The target was the flagellar biosynthesis repressor FlbT from Alphaproteobacteria.

Target sequence: MGLKFRLKPGERLAINGAVVRNPADRVLEIEVMNSAALLHEKDVMQPEQADNFMRRIYLYVQLMLLEPENRLAHGEAFEKMHALARHEAEMKSDGPSLALYEAVADLVRREDYFPALRQIQAVIGRPGFSRPPEN

Starting nanobody, numbered sequentially along the chain: QVQLQESGGGLVQSGGSLRLSCAASRNISSMISMGWYRQAPGNQRELVASILIFGPTLYVDSVKGRFTISRDIAENTVYLQMNSLNPEDTAVYYCKGLLLPGIIRQSYWGKGTQVTVSS

Structure prediction before any mutation:
């Protein structure tokens, strides 16, 4: 059905590529009544933050949400990066990362992009609590 | 604001080669992607090749094996090496760059360079 979002004053949300901002001085509740590609600004990873394979996978998955017109190209880039990430985890005998990468790939194949990002966030946290370069 | 300027287009015989350049006014190392698109008369603009941040390259099937996209970060330039050209490659070629400042996507386009392949 719908997703409910709370936007603090000044917070921004991407909806199918459009960006909306709460201009009020109080929290707004927004309910999205149908399927949409949604990303809160605190969930956006900037390129400068993507300094390992897990974060680079995050960045490519978020691009499938933020630039759906090039989703196939981003999907190809994701698969290449995913293979490298799996190989590194295998060489390190890192079972938890291997399990995470498999769960993320399954979700991406089902086009469940935000749930895939949430899986990665369980390990790295939300990117928006890092210092974004333009904000 | 990013300005993109293409060069290297021209007239070439079928089977020939051209190298297109796209010079950027800002550091390209932070671009999410840079790519080449083309538009023939009467057609929509279509992707030709793209290079994404961290290196992956992508090509439309019709140019695989003939075209190579690359970049030189020190020169802030993206290249398209076009080999084995045929008349169907005739088009205006455009450079595109994509940035993600904060949550807002920003795309920048060059003005285009004409490539004409004669039989």

All structures and outcomes described here came from prediction, and no affinity was measured.

Variant 1 carried G102P and I103P in CDR3. G102 had made a backbone hydrogen bond to target Q46, and I103 had nestled among target R12, L13, A14, V19, E41 and V44. Computed binding went down sharply, and no reliable pose emerged. The prolines may have distorted the loop while removing a hydrophobic anchor.

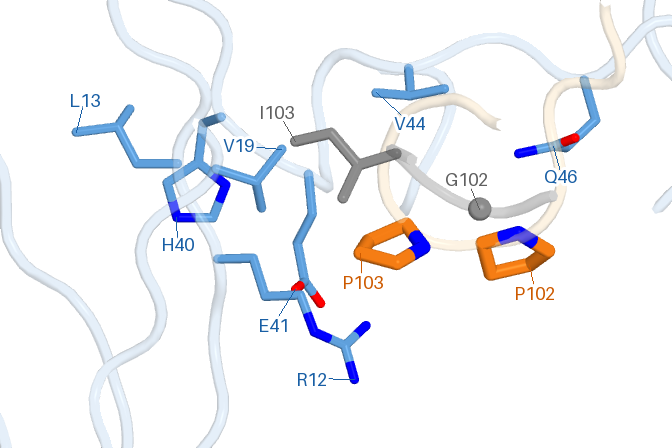
G102P and I103P near target V19, V44 and Q46, with old side chains gray, new ones orange and target residues blue. The close-ups each come from a single predicted structure, whose polar contacts are dashed; the description keeps to bonds found in a majority of the models.

Variant 2 combined L52I and F54H in CDR2, where L52 had touched target Y60 and F54 had lain against target A50, R56 and Y60. The pair was predicted to be harmless but no better, and was not kept. I52 still met Y60, while H54 contacted R56 and hydrogen-bonded with P47 and Y60. These polar contacts may have offset the lost packing.

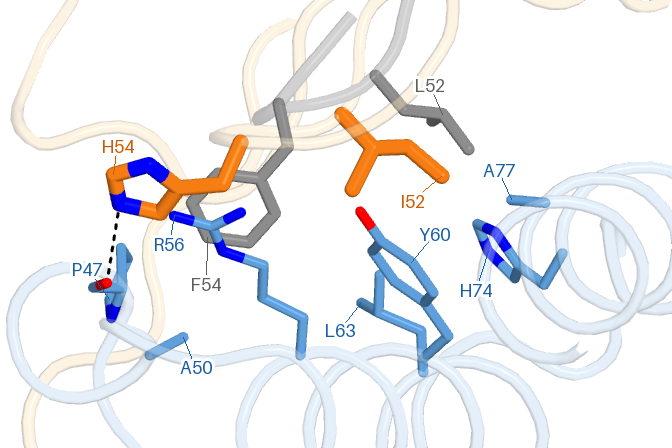
L52I and F54H near target P47, R56 and Y60.

Variant 3 introduced M31F in CDR1 and I53P in CDR2. M31 had lacked a steady partner, and I53 had rested on target P47. The variant came out ahead in the prediction and became the working design. F31 only grazed P47, whereas P53 touched P47 and L59 and made a backbone hydrogen bond to Y60. Proline may have steadied CDR2 against this helix, though neither substitution was tested alone.

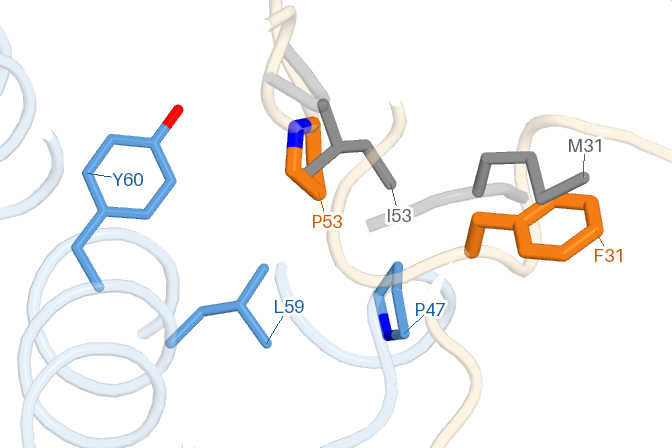
M31F and I53P beside target P47, L59 and Y60.

Variant 4 paired L58A in CDR2 with L98P in CDR3, replacing leucines that had contacted target A73 and E67, respectively. Computed binding went down. A58 still reached A73, but P98 scarcely met E67, and binder I103 lost target L39. Shorter side chains or a strained CDR3 could have been responsible.

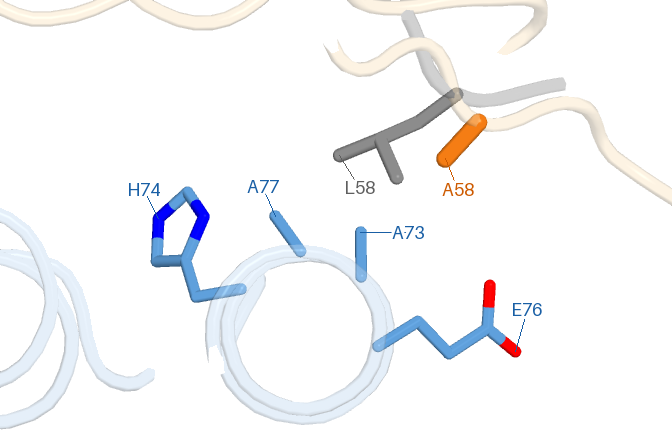
L58A near target A73 and A77.

Variant 5 carried only L98K, at the leucine lying against target E67. The substitution was predicted to be helpful and joined the working design. K98 preserved the contact and added a salt bridge, and binder R105 also paired with E67. Lysine probably suited this acidic site by offering both an aliphatic stem and a positive tip.

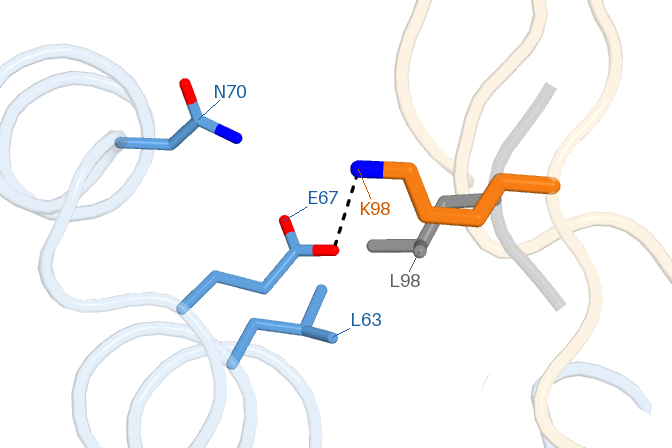
L98K beside target E67.

Variant 6 combined S30Y in CDR1 with L100N in CDR3. S30 had hydrogen-bonded to target E48, while L100 had touched target V44 and L66 and made a backbone hydrogen bond to Q46. The variant came out far behind in the prediction, without a dependable pose. Asparagine was probably a poor match for the hydrophobic patch, although the bulky tyrosine may have contributed.

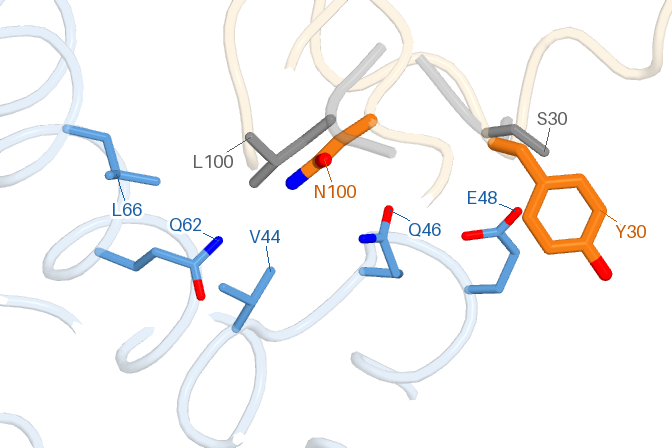
S30Y and L100N near target V44, E48 and L66, with the designs superimposed.

Variant 7 carried F31L and P56I. F31 had brushed target P47, and P56 in CDR2 had sat against target A77 and M81. Computed binding fell steeply. The nanobody adopted a different pose, with I56 on V44 and P47 and no steady partner for L31. Losing the proline may have reshaped CDR2.

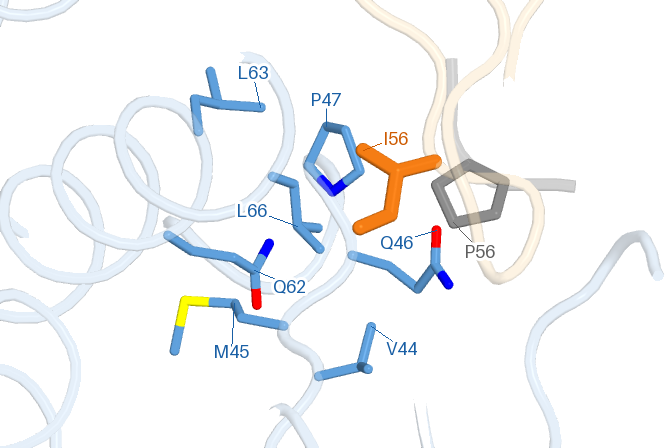
P56I near target V44 and P47, with the designs superimposed.

Variant 8 made the single substitution I32A in CDR1, where isoleucine had contacted target P47 and L63. This was predicted to be very harmful. Alanine hardly reached either residue, and the hydrogen bond from binder S30 to target E48 disappeared. The site apparently needed a larger hydrophobic side chain to fill it.

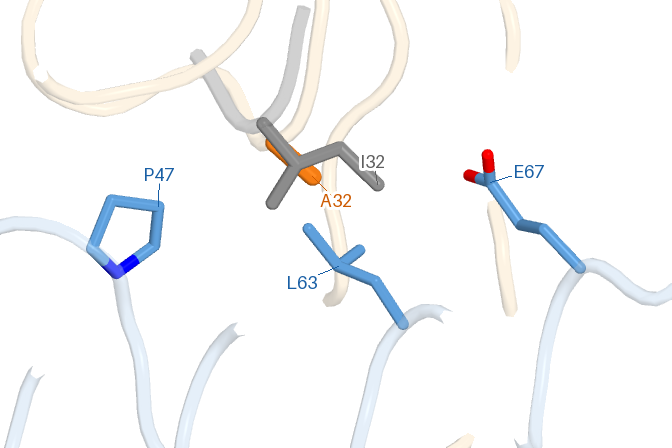
I32A beside target P47 and L63.

Variant 9 introduced P53V and F54W. P53 had engaged target P47, L59 and Y60, and F54 had covered target A50, R56 and L59. The prediction put this variant far behind. V53 retained P47 and the hydrogen bond to Y60, and W54 met R56 and Y60, but neither reached L59. A looser backbone or an oversized ring may have spoiled the fit.

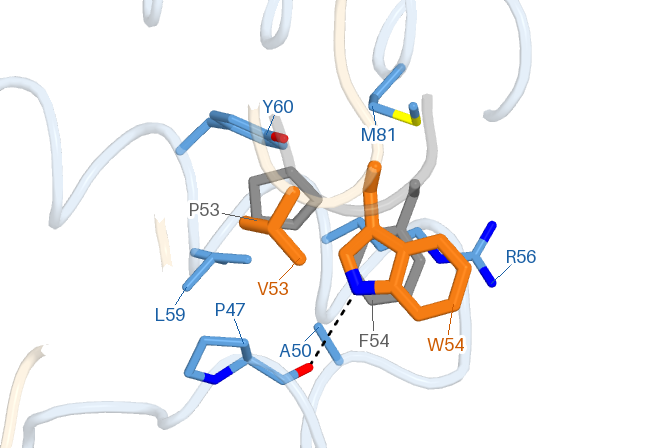
P53V and F54W near target R56, L59 and Y60.

Variant 10 paired F54I with L100F, altering the contacts with target A50, R56 and L59 and with target V44, Q46 and L66, respectively. Computed binding dropped a long way, and the pose became uncertain. Both new residues were hydrophobic, suggesting that shape mattered at one or both sites.

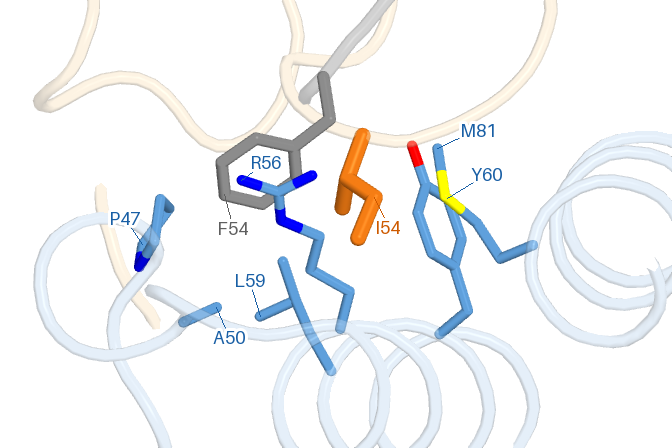
F54I near target A50, R56 and L59, with the designs superimposed.

Variant 11 combined F31I, at the edge of target P47, with L100A, at the leucine spanning target V44 and L66. The pair was predicted to be strongly harmful, and no pose could be trusted. Alanine probably left the patch uncovered, though an effect of I31 could not be excluded.

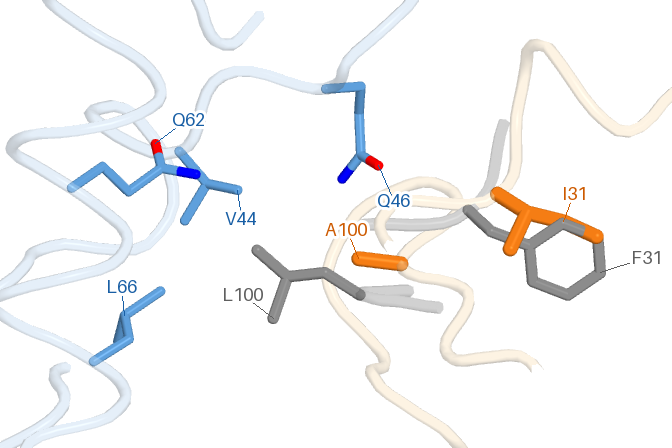
F31I and L100A with target V44, Q46 and L66, with the designs superimposed.

Variant 12 carried P53M and F54W, changing the CDR2 residues that had touched target P47, A50, R56, L59 and Y60. It came out far behind in the prediction, with no credible pose. As in variant 9, the loss of proline could not be separated from the added bulk of tryptophan.

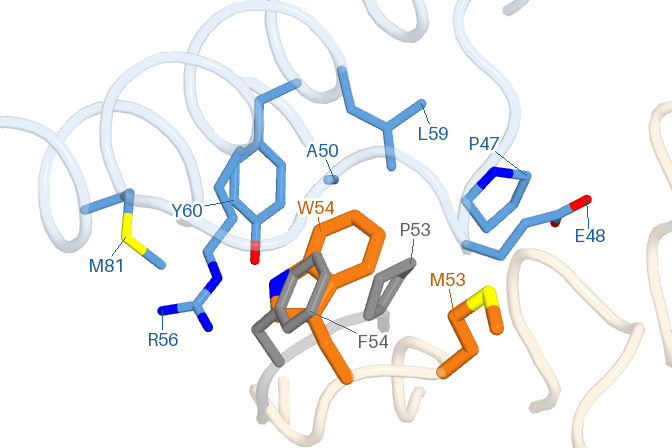
P53M and F54W near target P47, R56 and Y60.

Variant 13 introduced F31R and P53A. Both old residues had touched target P47, and P53 had also engaged L59 and Y60. Computed binding went down heavily, leaving the pose unresolved. Alanine may have offered too little rigidity and surface, or arginine may have been poorly accommodated.

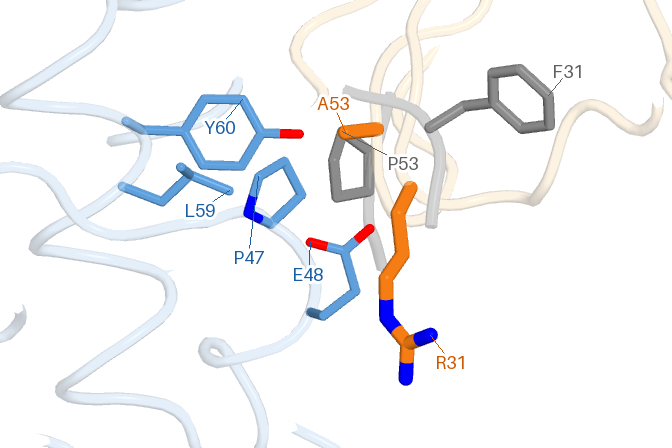
F31R and P53A near target P47, L59 and Y60.

Variant 14 paired I32D with L52I. I32 had lain against target P47 and L63, and L52 against target Y60 and H74. The combination was predicted to be severely harmful and gave no reliable pose. Because L52I had been tolerated in variant 2, the likelier cause was a charge placed at the hydrophobic site of I32.

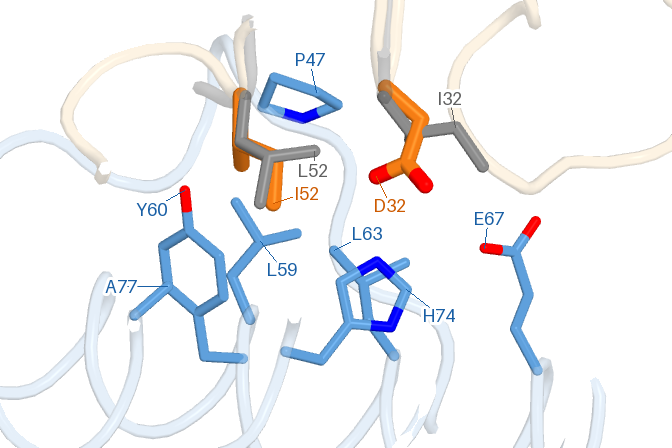
I32D and L52I near target P47, Y60 and L63, with the designs superimposed.

Variant 15 carried only R105H in CDR3, where arginine had formed salt bridges with target E67 and E69. Computed binding went down. Histidine touched and hydrogen-bonded to E67 but made neither salt bridge, so it probably lost the electrostatic attraction without adequate compensation.

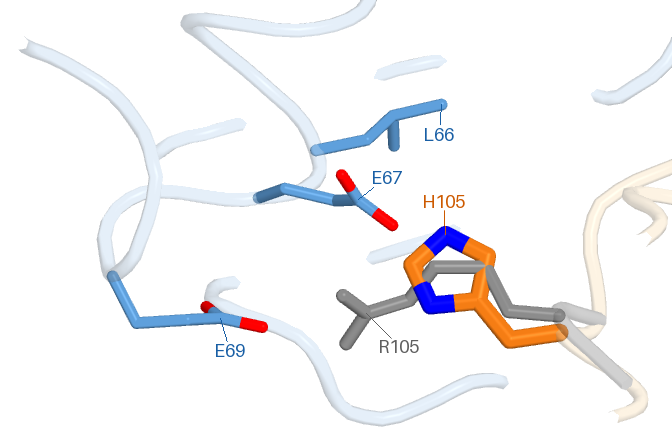
R105H beside target E67 and E69.

Variant 16 combined L58N, at a residue then only skimming target A73, with K98L, at the lysine paired with target E67. It came out behind in the prediction. N58 met A73 and L98 still touched E67, but the salt bridges to E67 from binder positions 98 and 105 were gone. This agreed with variant 5 in suggesting a benefit from positive charge at position 98.

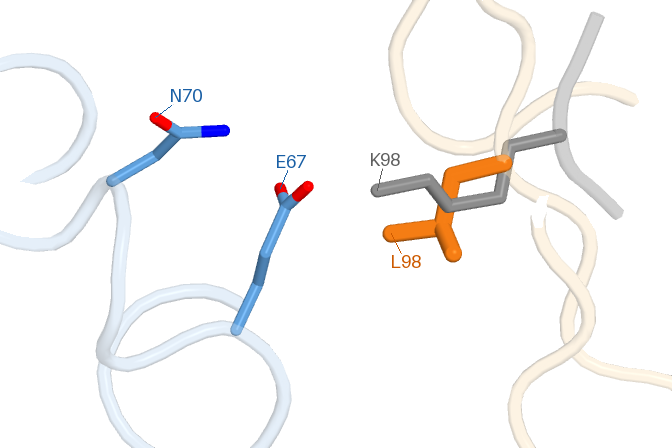
K98L near target E67 and N70.

Variant 17 introduced P101R and R105P in CDR3. P101 had no lasting target contact, and R105 had been paired with target E67 and E69. Computed binding went up, and both substitutions entered the working design. R101 only brushed target R12, while P105 rested on E67 without salt bridges. The contacts did not explain the gain, which may have reflected a better loop conformation.

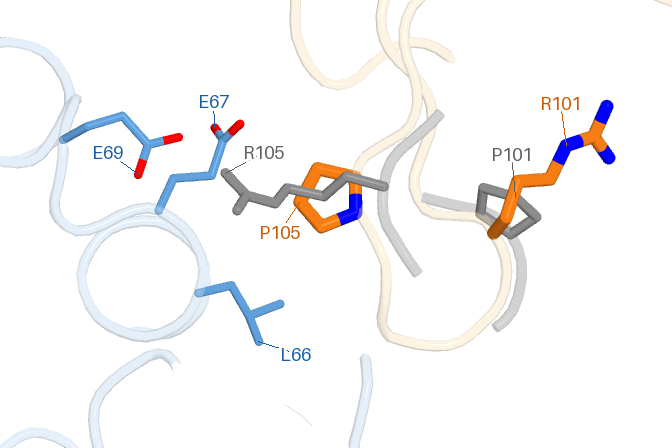
P101R and R105P with target L66, E67 and E69.

Variant 18 carried F54L and L58Y. F54 had contacted target A50 and R56, and L58 had touched target A73. The pair was predicted to be harmful. L54 kept only R56, and Y58 found no steady partner, so lost packing at either site could have accounted for the decline.

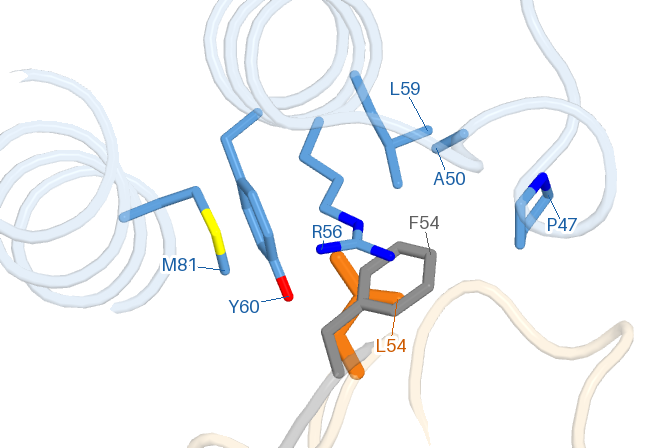
F54L near target A50 and R56.

The best design overall was variant 17, which carried M31F, I53P, L98K, P101R and R105P. It came out far ahead of the starting nanobody in the prediction, with a confidently modelled interface.

Final sequence: QVQLQESGGGLVQSGGSLRLSCAASRNISSFISMGWYRQAPGNQRELVASILPFGPTLYVDSVKGRFTISRDIAENTVYLQMNSLNPEDTAVYYCKGKLLRGIIPQSYWGKGTQVTVSS

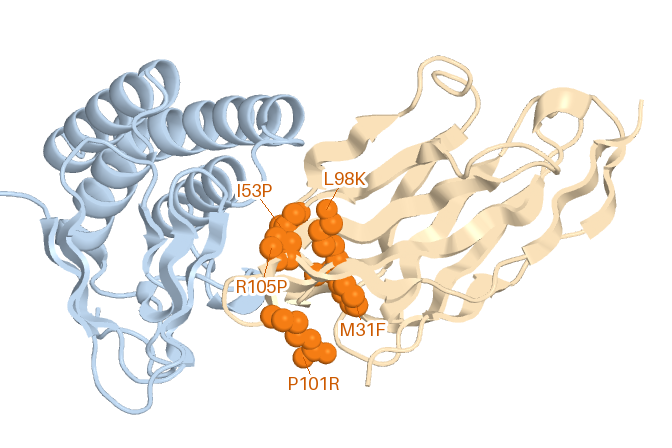
The final complex, with the target pale blue, the binder pale orange and side chains that differ from the start as orange spheres.

Overall, the predictions favored well-fitted hydrophobic side chains from all three binder loops, together with a positive charge facing target E67. The clearest single-substitution evidence supported I32 against target P47 and L63, and K98 against E67. In CDR2, the favored arrangement placed L52 and P53 along target L59 and Y60, a modest aromatic ring at position 54 against A50 and R56, P56 against A77 and M81, and L58 against A73. In CDR3, it placed L100 on target L66 with its backbone bonded to Q46, and I103 in the site around R12, A14, V19, L39 and V44. Position 105 did not need a charge when proline there accompanied R101.

The predictions disfavored alanine at position 32 and histidine at 105. On the weaker evidence of paired substitutions, they also argued against a charge at 32, tryptophan or aliphatic residues at 54, prolines at 98, 102 and 103, and the tested replacements of F31, P53, P56 and L100.